Reading a nanobody interface with YbeY, side chain by side chain

The target is endoribonuclease YbeY from an unclassified Candidatus Omnitrophota bacterium: MLSYRKNSNQVMITNRVSRYQIKKNRLERIVRNLLGQLGYRRTLLSLVFVSDDRLKCLNQKYLNHAWNTDVLAFSFRPVLQNRRRNKAEVSSTREAPRFLGELVISPQRAEVQAKHFQVPLQEELMRYVCHGILHLSGFSDQTKHERERMRRAENRLLNRAVGFQSVV

The starting binder is a 119-residue nanobody: QVQLQESGGGLVQSGGSLRLSCAASRNSPFLAGMGWYRQAPGNQRELVASIVEGTNEFYVDSVKGRFTISRDIAENTVYLQMNSLNPEDTAVYYCKGISFRDGRQYDYWGKGTQVTVSS

The predicted pose of the binder on its target:
């Protein structure tokens, strides 16, 4: 008998920018599927859409060398000190998702960049989401080689994000 | 260099309240995100609540409606108000701070404060 693995990932979406009508249910479904394809289980991701001014304020306070000023990714994964602890703890967190982190995204910034690159807003916005998820997944973009790997992974995720054209 | 110091833990009866505080040292970089984690013996350290500057507070389901995270930016301090405590909340509570340097996230941890809830 084949065992199945239900998609137990959860995506919480907060839109702080009423000018953009984010289709939360559709975006949530797409991102949950992407998390599953990346191998995540029982994982919660928070997506927060904010104004460009708020994102700039965050950047001014903590970044002077941020590579991705269009997407901020805050990892909240638990610290694993050694593998011995994993053996004893499985049942205590069975029903609650682990918090992967929070992505902070400006749809306004995505709109500007989408016009610059001559792509739809929905594609650029989804690329920001994919980029953030990959950062939380351990991808880096500090070297040329890392940026090329990041871009390939983004493109693969975008190709699998069926229906993203209707998320805004 | 960054030192986080938790306070406010202790022993409390079921149904009681505690307020945890976590102060960052005065020479700390800006902490763009902060969170509270807890660890019971034999378990992994797990997130309880988090706060990111200018966005949201997040709570795990088991504490929603009972716990409140807040931040005093001027004092570089994060708080966890814990109401309606029950014995399952017994754990060491840790504060985490997040900063960024050169595009990398750096995590800073306090030493923890014990919370014990008796029946």
């Amino acid at each position: 008998m084949l065992s199945y693995r239900k998609n137990s990932n959860q995506v919480m979406i907060t839109n702080r920018v009423s000018r953009y009508q984010i289709k939360k249910n559709r975006l949530e479904r797409i991102v949950r599927n992407l998390l599953g394809q990346l191998g995540y289980r029982r994982t919660l991701l928070s997506l927060v859409f904010v104004s460009d001014d708020r994102l700039k304020c965050l950047n001014q306070k903590y970044l002077n060398h941020a590579w991705n000023t269009d997407v901020l990714a805050f990892s909240f994964r638990p610290v694993l000190q050694n593998r011995r602890r994993n053996k004893a703890e499985v049942s205590s967190t069975r029903e609650a998702p682990r918090f992967l982190g929070e992505l902070v995204i400006s749809p306004q910034r995505a709109e500007v960049q989408a016009k610059h690159f001559q792509v739809p807003l929905q594609e650029e916005l989804m690329r920001y989401v994919c980029h953030g998820i990959l950062h939380l997944s351990g991808f880096s973009d500090q070297t040329k080689h890392e940026r090329e790997r990041m871009r390939r992974a983004e493109n693969r995720l975008l190709n699998r994000a069926v229906g993203f054209q209707s998320v805004v | 260099q960054v030192q986080l110091q938790e306070s406010g833990g202790g022993l409390v009866q079921s149904g009681g309240s505690l307020r945890l505080s976590c102060a960052a040292s005065r020479n700390s970089p800006f902490l763009a995100g902060m969170g509270w984690y807890r660890q019971a013996p034999g378990n992994q350290r797990e997130l309880v609540a988090s706060i990111v500057e200018g966005t949201n507070e997040f709570y795990v389901d088991s504490v929603k409606g009972r716990f409140t995270i807040s931040r005093d930016i001027a004092e570089n301090t994060v708080y966890l108000q814990m109401n309606s405590l029950n014995p399952e909340d017994t754990a060491v509570y840790y504060c985490k701070g997040i900063s960024f340097r050169d595009g990398r996230q750096y995590d800073y941890w306090g030493k923890g404060t014990q919370v014990t809830v008796s029946s």

The nanobody's CDR1 and CDR2 loops meet target helix residues L58, K61 and Y62. CDR2 also covers strand residues such as M12, L44 and F74, while CDR3 and the framework run along target S75 and F76. Numbering is sequential along each chain, not an antibody scheme, and every substitution is in the binder. All structures and binding effects here are computed, not measured.

What follows from changing E to V at position 53 and F to Y at position 58? In CDR2, E53 touches target L58 and forms a salt bridge with K61, while F58 rests on target M12, L44 and F99. The candidate is predicted to bind better than the start and becomes the current lead. V53 now meets target Y62, and Y58 keeps L44 and F99. The salt bridge seems dispensable, though neither substitution can be credited alone.

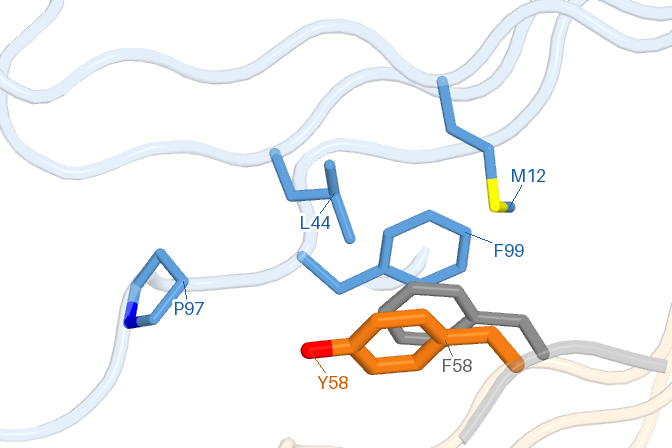
F to Y at position 58 near target M12, L44 and F99, with the old side chain gray, the new one orange and target residues blue. Dashes in these pictures mark polar contacts in a single prediction; the text counts only contacts that most of the models share.

What about Y to Q at position 58, where the ring lies against target L44 and F99? Predicted binding is worse. Q58 hydrogen-bonds to target S46 but leaves the hydrophobic patch, and binder K96 loses its bond to the target S75 backbone. A polar contact probably cannot replace the nonpolar packing.

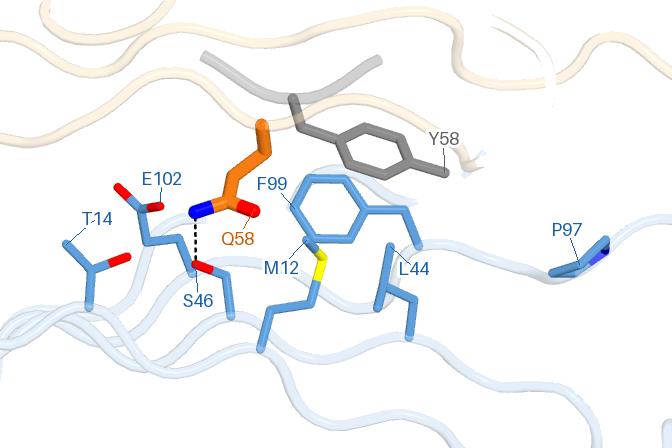
Y to Q at position 58, with target L44, S46 and F99.

How does Q to N at position 105 fare? This CDR3 glutamine lies against target S75 and hydrogen-bonds to its backbone. The candidate is predicted to bind far worse, and no reliable complex emerges. Asparagine has the same amide but is one carbon shorter, so it may fail to reach.

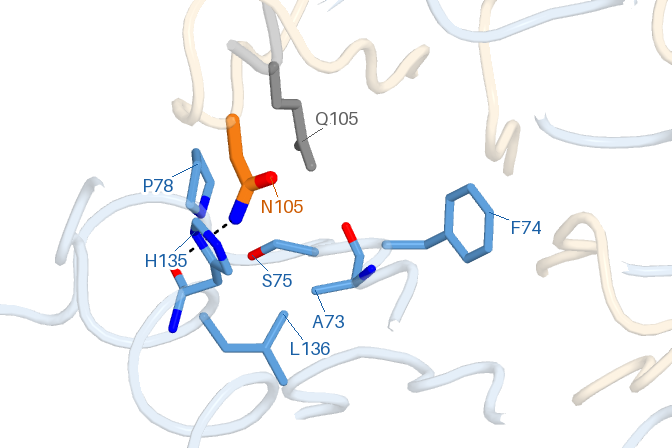
Q to N at position 105, with target A73, F74 and S75.

What if Y to H at position 58 accompanies D to L at position 107? Y58 covers target L44 and F99, and D107 in CDR3 only grazes target S75. The pair is predicted to bind worse. H58 touches target M12 and F99 and hydrogen-bonds to S46 and E102, but loses L44, while L107 remains peripheral. Greater polarity at 58 may again be the cost, although the effects are not separated.

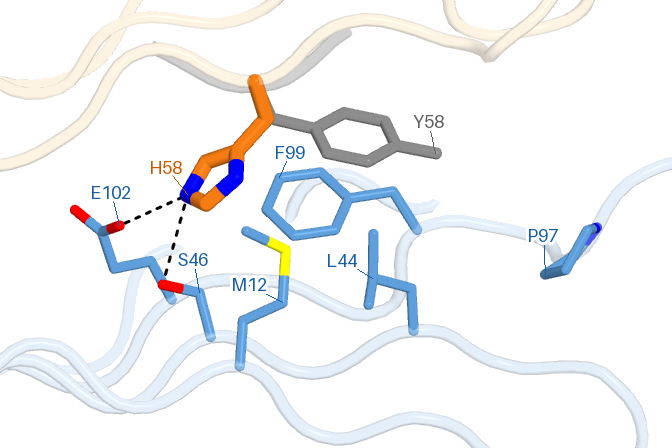
Y to H at position 58, with target M12, L44, S46, F99 and E102.

And F to Y at position 100, with D to L at position 107? F100 in CDR3 sits on target L63 and F74, and D107 skims target S75. Modelled binding is far worse, with no dependable placement of the binder. A hydroxyl may suit that nonpolar spot poorly, but L107 is never tested alone and could contribute.

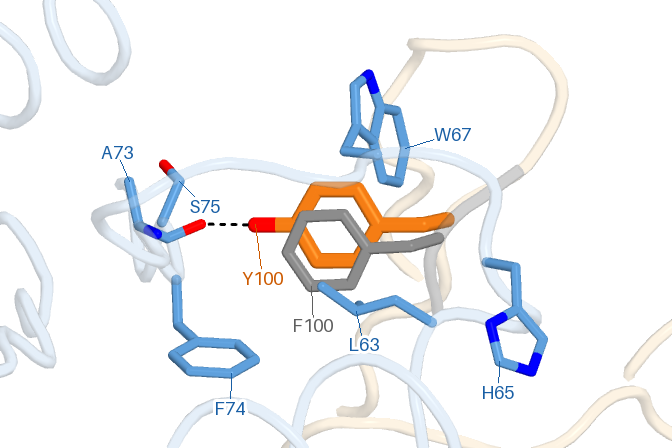
F to Y at position 100, with target L63, A73 and F74.

What does S to N at position 50 do? This CDR2 serine contacts target F76. The candidate is predicted to bind worse. N50 touches target F99 as well as F76, but binder K96 loses its bond to target S75. The larger side chain may nudge the surfaces out of alignment.

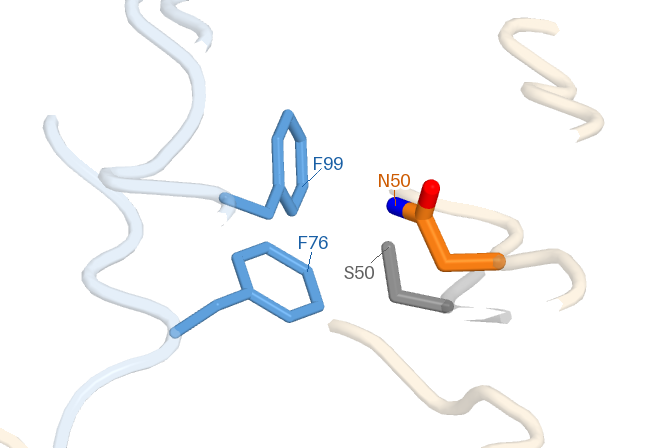
S to N at position 50, with target F76 and F99.

How about T to I at position 55? The CDR2 threonine touches target V104, hydrogen-bonds to target E102 and binds R16 through its own backbone. This candidate is predicted to bind better and becomes the current lead. I55 gives up the E102 bond, keeps R16 and nestles among target V48, R54, L58 and V104. Isoleucine likely fills this largely nonpolar pocket more completely.

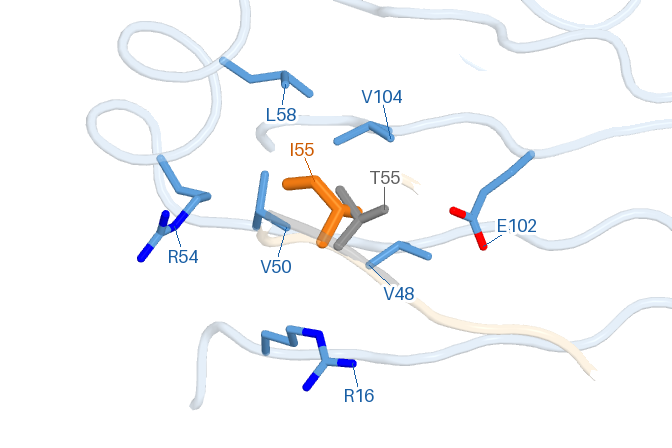
T to I at position 55, with target R16, V48, R54, L58 and V104.

What comes of A to I at position 32 plus V to F at position 52? A32 in CDR1 contacts target Y62 and F74, and V52 in CDR2 contacts target F74 and F76. The prediction is far worse binding, without a trustworthy pose. Both side chains grow against the same aromatic cluster, so crowding by either is plausible.

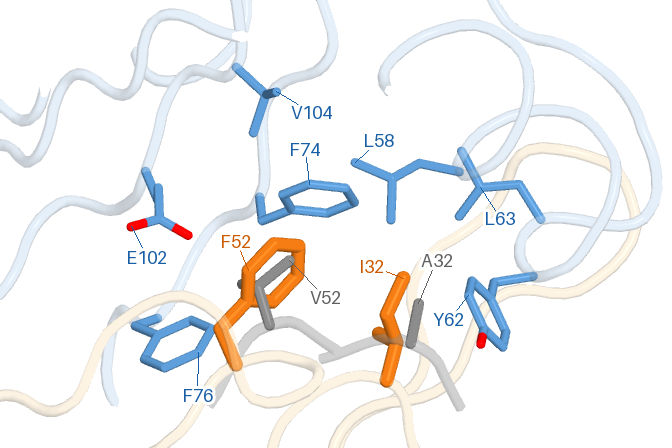
V to F at position 52 and A to I at position 32, with target Y62, F74 and F76.

What of F to Y at position 30 and G to A at position 33, both in CDR1? F30 leans on target K61 and Y62, while G33 hardly reaches target F74 and F76. Together they are predicted to bind better, and this becomes the current lead. Y30 stays on Y62, and A33 takes over contact with F74 from binder A32. The added methyl may fill a small gap, though the tyrosine could share the credit.

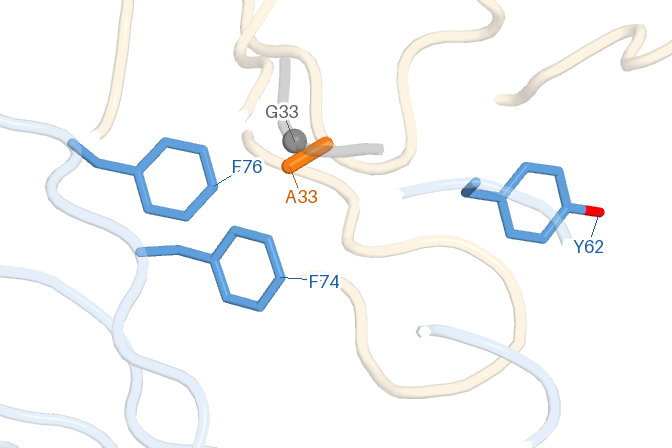
G to A at position 33, with target Y62, F74 and F76.

What happens with D to Q at position 102 and R to P at position 104? In CDR3, the D102 backbone hydrogen-bonds to target Q142, and R104 forms a salt bridge with target E146. Predicted binding is about the same, so the current lead stays. Q102 finds no lasting partner and P104 rests on Q142, suggesting that neither original polar link is essential.

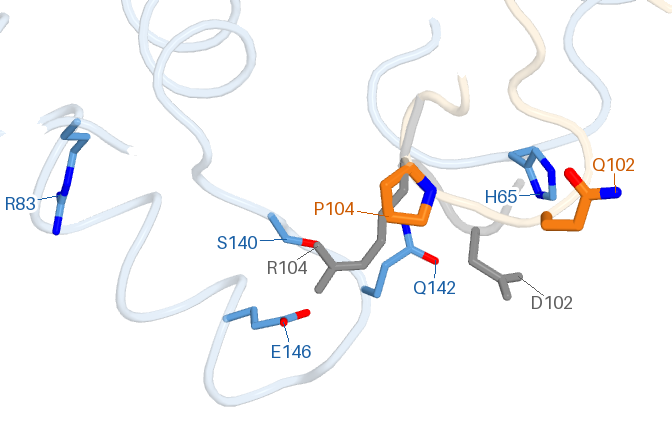
R to P at position 104 and D to Q at position 102, with target Q142 and E146.

How do S to M at position 50 and R to E at position 104 compare? S50 touches target F76, and R104 pairs with target E146. The candidate is predicted to bind worse. M50 keeps F76 and E104 pairs with target R83, but binder I55 and N56 lose some packing. Bulk at 50 may displace CDR2, though the charge reversal could also matter.

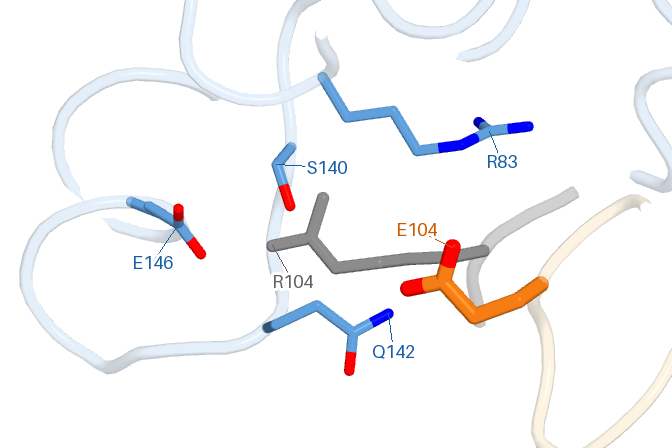
R to E at position 104, with target R83, Q142 and E146.

What about K to E at position 96 alongside D to S at position 102? K96 in CDR3 hydrogen-bonds to the backbone of target S75 and R77, and D102 to target Q142. Far worse binding is predicted. Both new residues make only glancing contact, and binder Y37, R104 and D107 also lose contacts. Position 96 is the likelier cause, since glutamate cannot donate hydrogen bonds to backbone carbonyls and an earlier change at 102 is tolerated.

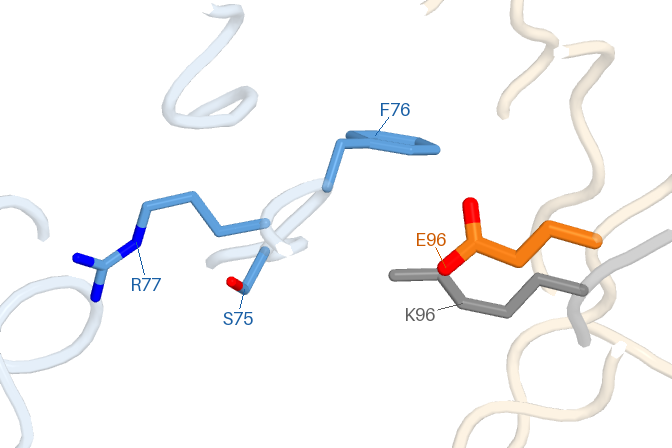
K to E at position 96, with target S75, F76 and R77.

Where does I to H at position 98 lead? This CDR3 isoleucine sits against target F76. Binding is predicted to be worse. H98 retains F76 and hydrogen-bonds to the target S75 backbone, while binder K96 loses its bond there. The histidine may simply compete with the lysine.

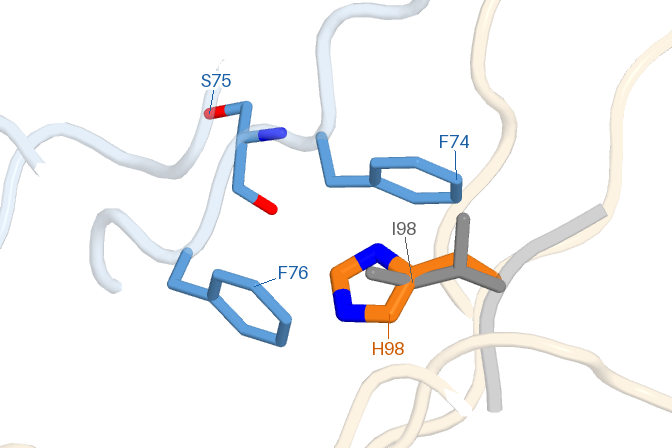
I to H at position 98, with target F74, S75 and F76.

What results from Y to G at position 30 and Q to T at position 105? Y30 lies on target Y62, while Q105 bonds to the target S75 backbone and touches L80. This candidate is predicted to bind worse. G30 scarcely meets Y62, and T105 only brushes target A73. Both positions lose reach, and either could account for the drop.

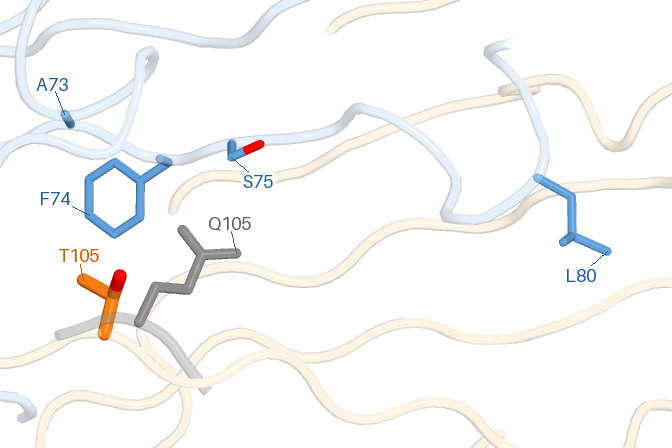
Q to T at position 105, with target A73, S75 and L80.

How does V to Y at position 52 turn out, given that the valine contacts target F74 and F76? It is predicted to bind far worse, and no credible complex forms. With the earlier phenylalanine candidate, this suggests there is no room here for a ring.

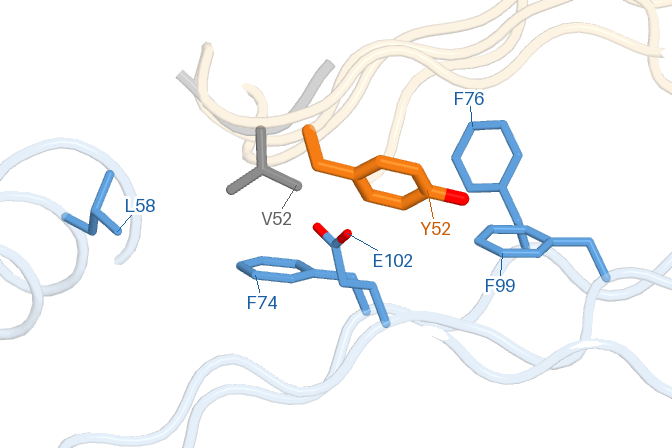
V to Y at position 52, with target L58, F74 and F76.

And Y to L at position 30 with Y to I at position 58? Y30 contacts target Y62, and Y58 covers target M12, L44 and F99. Predicted binding is essentially unchanged, and the current lead stands. L30 keeps Y62, while I58 keeps M12 and F99. Hydrophobic bulk seems to matter more than aromaticity at these positions.

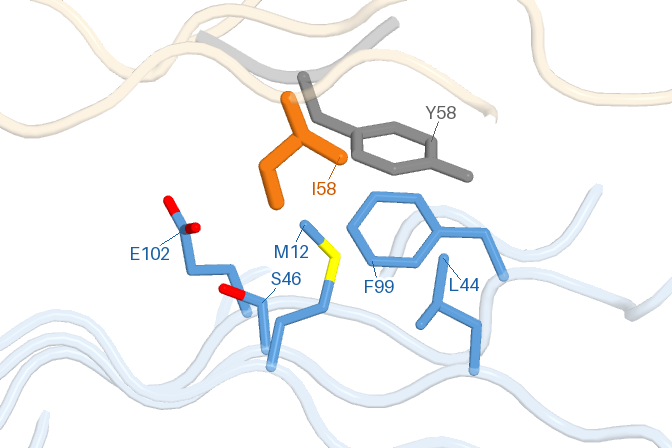
Y to I at position 58, with target M12, L44 and F99.

The best design overall is predicted to bind far better than the start, with a confidently modelled interface. It carries F to Y at position 30, G to A at position 33, E to V at position 53, T to I at position 55 and F to Y at position 58: QVQLQESGGGLVQSGGSLRLSCAASRNSPYLAAMGWYRQAPGNQRELVASIVVGINEYYVDSVKGRFTISRDIAENTVYLQMNSLNPEDTAVYYCKGISFRDGRQYDYWGKGTQVTVSS

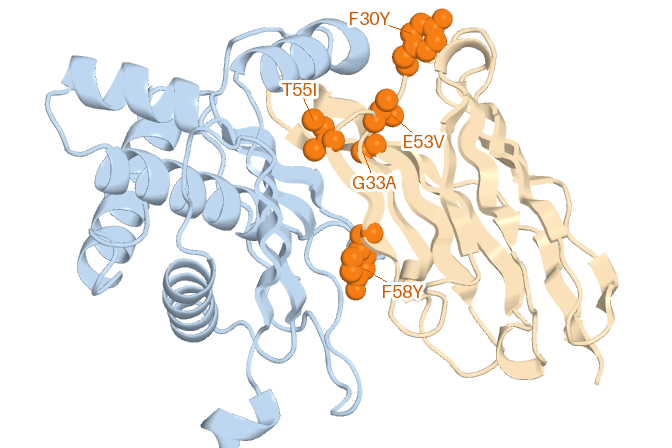
The final complex, with the target pale blue, the binder pale orange and side chains that differ from the start as orange spheres.

Against this target, the predictions favor nonpolar packing of the right size. The clearest gain is isoleucine at binder position 55, among target V48, L58 and V104. They also favor a sizeable hydrophobic residue at 58 over target F99, and another at 30 beside target Y62, which binder V53 also meets. Around target F74 and F76, they favor compact residues at binder 32, 33, 50 and 52, with I98 and F100 retained. Binder K96 and Q105 appear to supply the important hydrogen bonds, both to the target backbone around S75, whereas the salt bridges to target K61 and E146 look optional. The predictions argue against rings at 52, enlarging 50, shortening 105, an acid at 96, and trading hydrophobic character for hydrogen bonds at 58 or 98.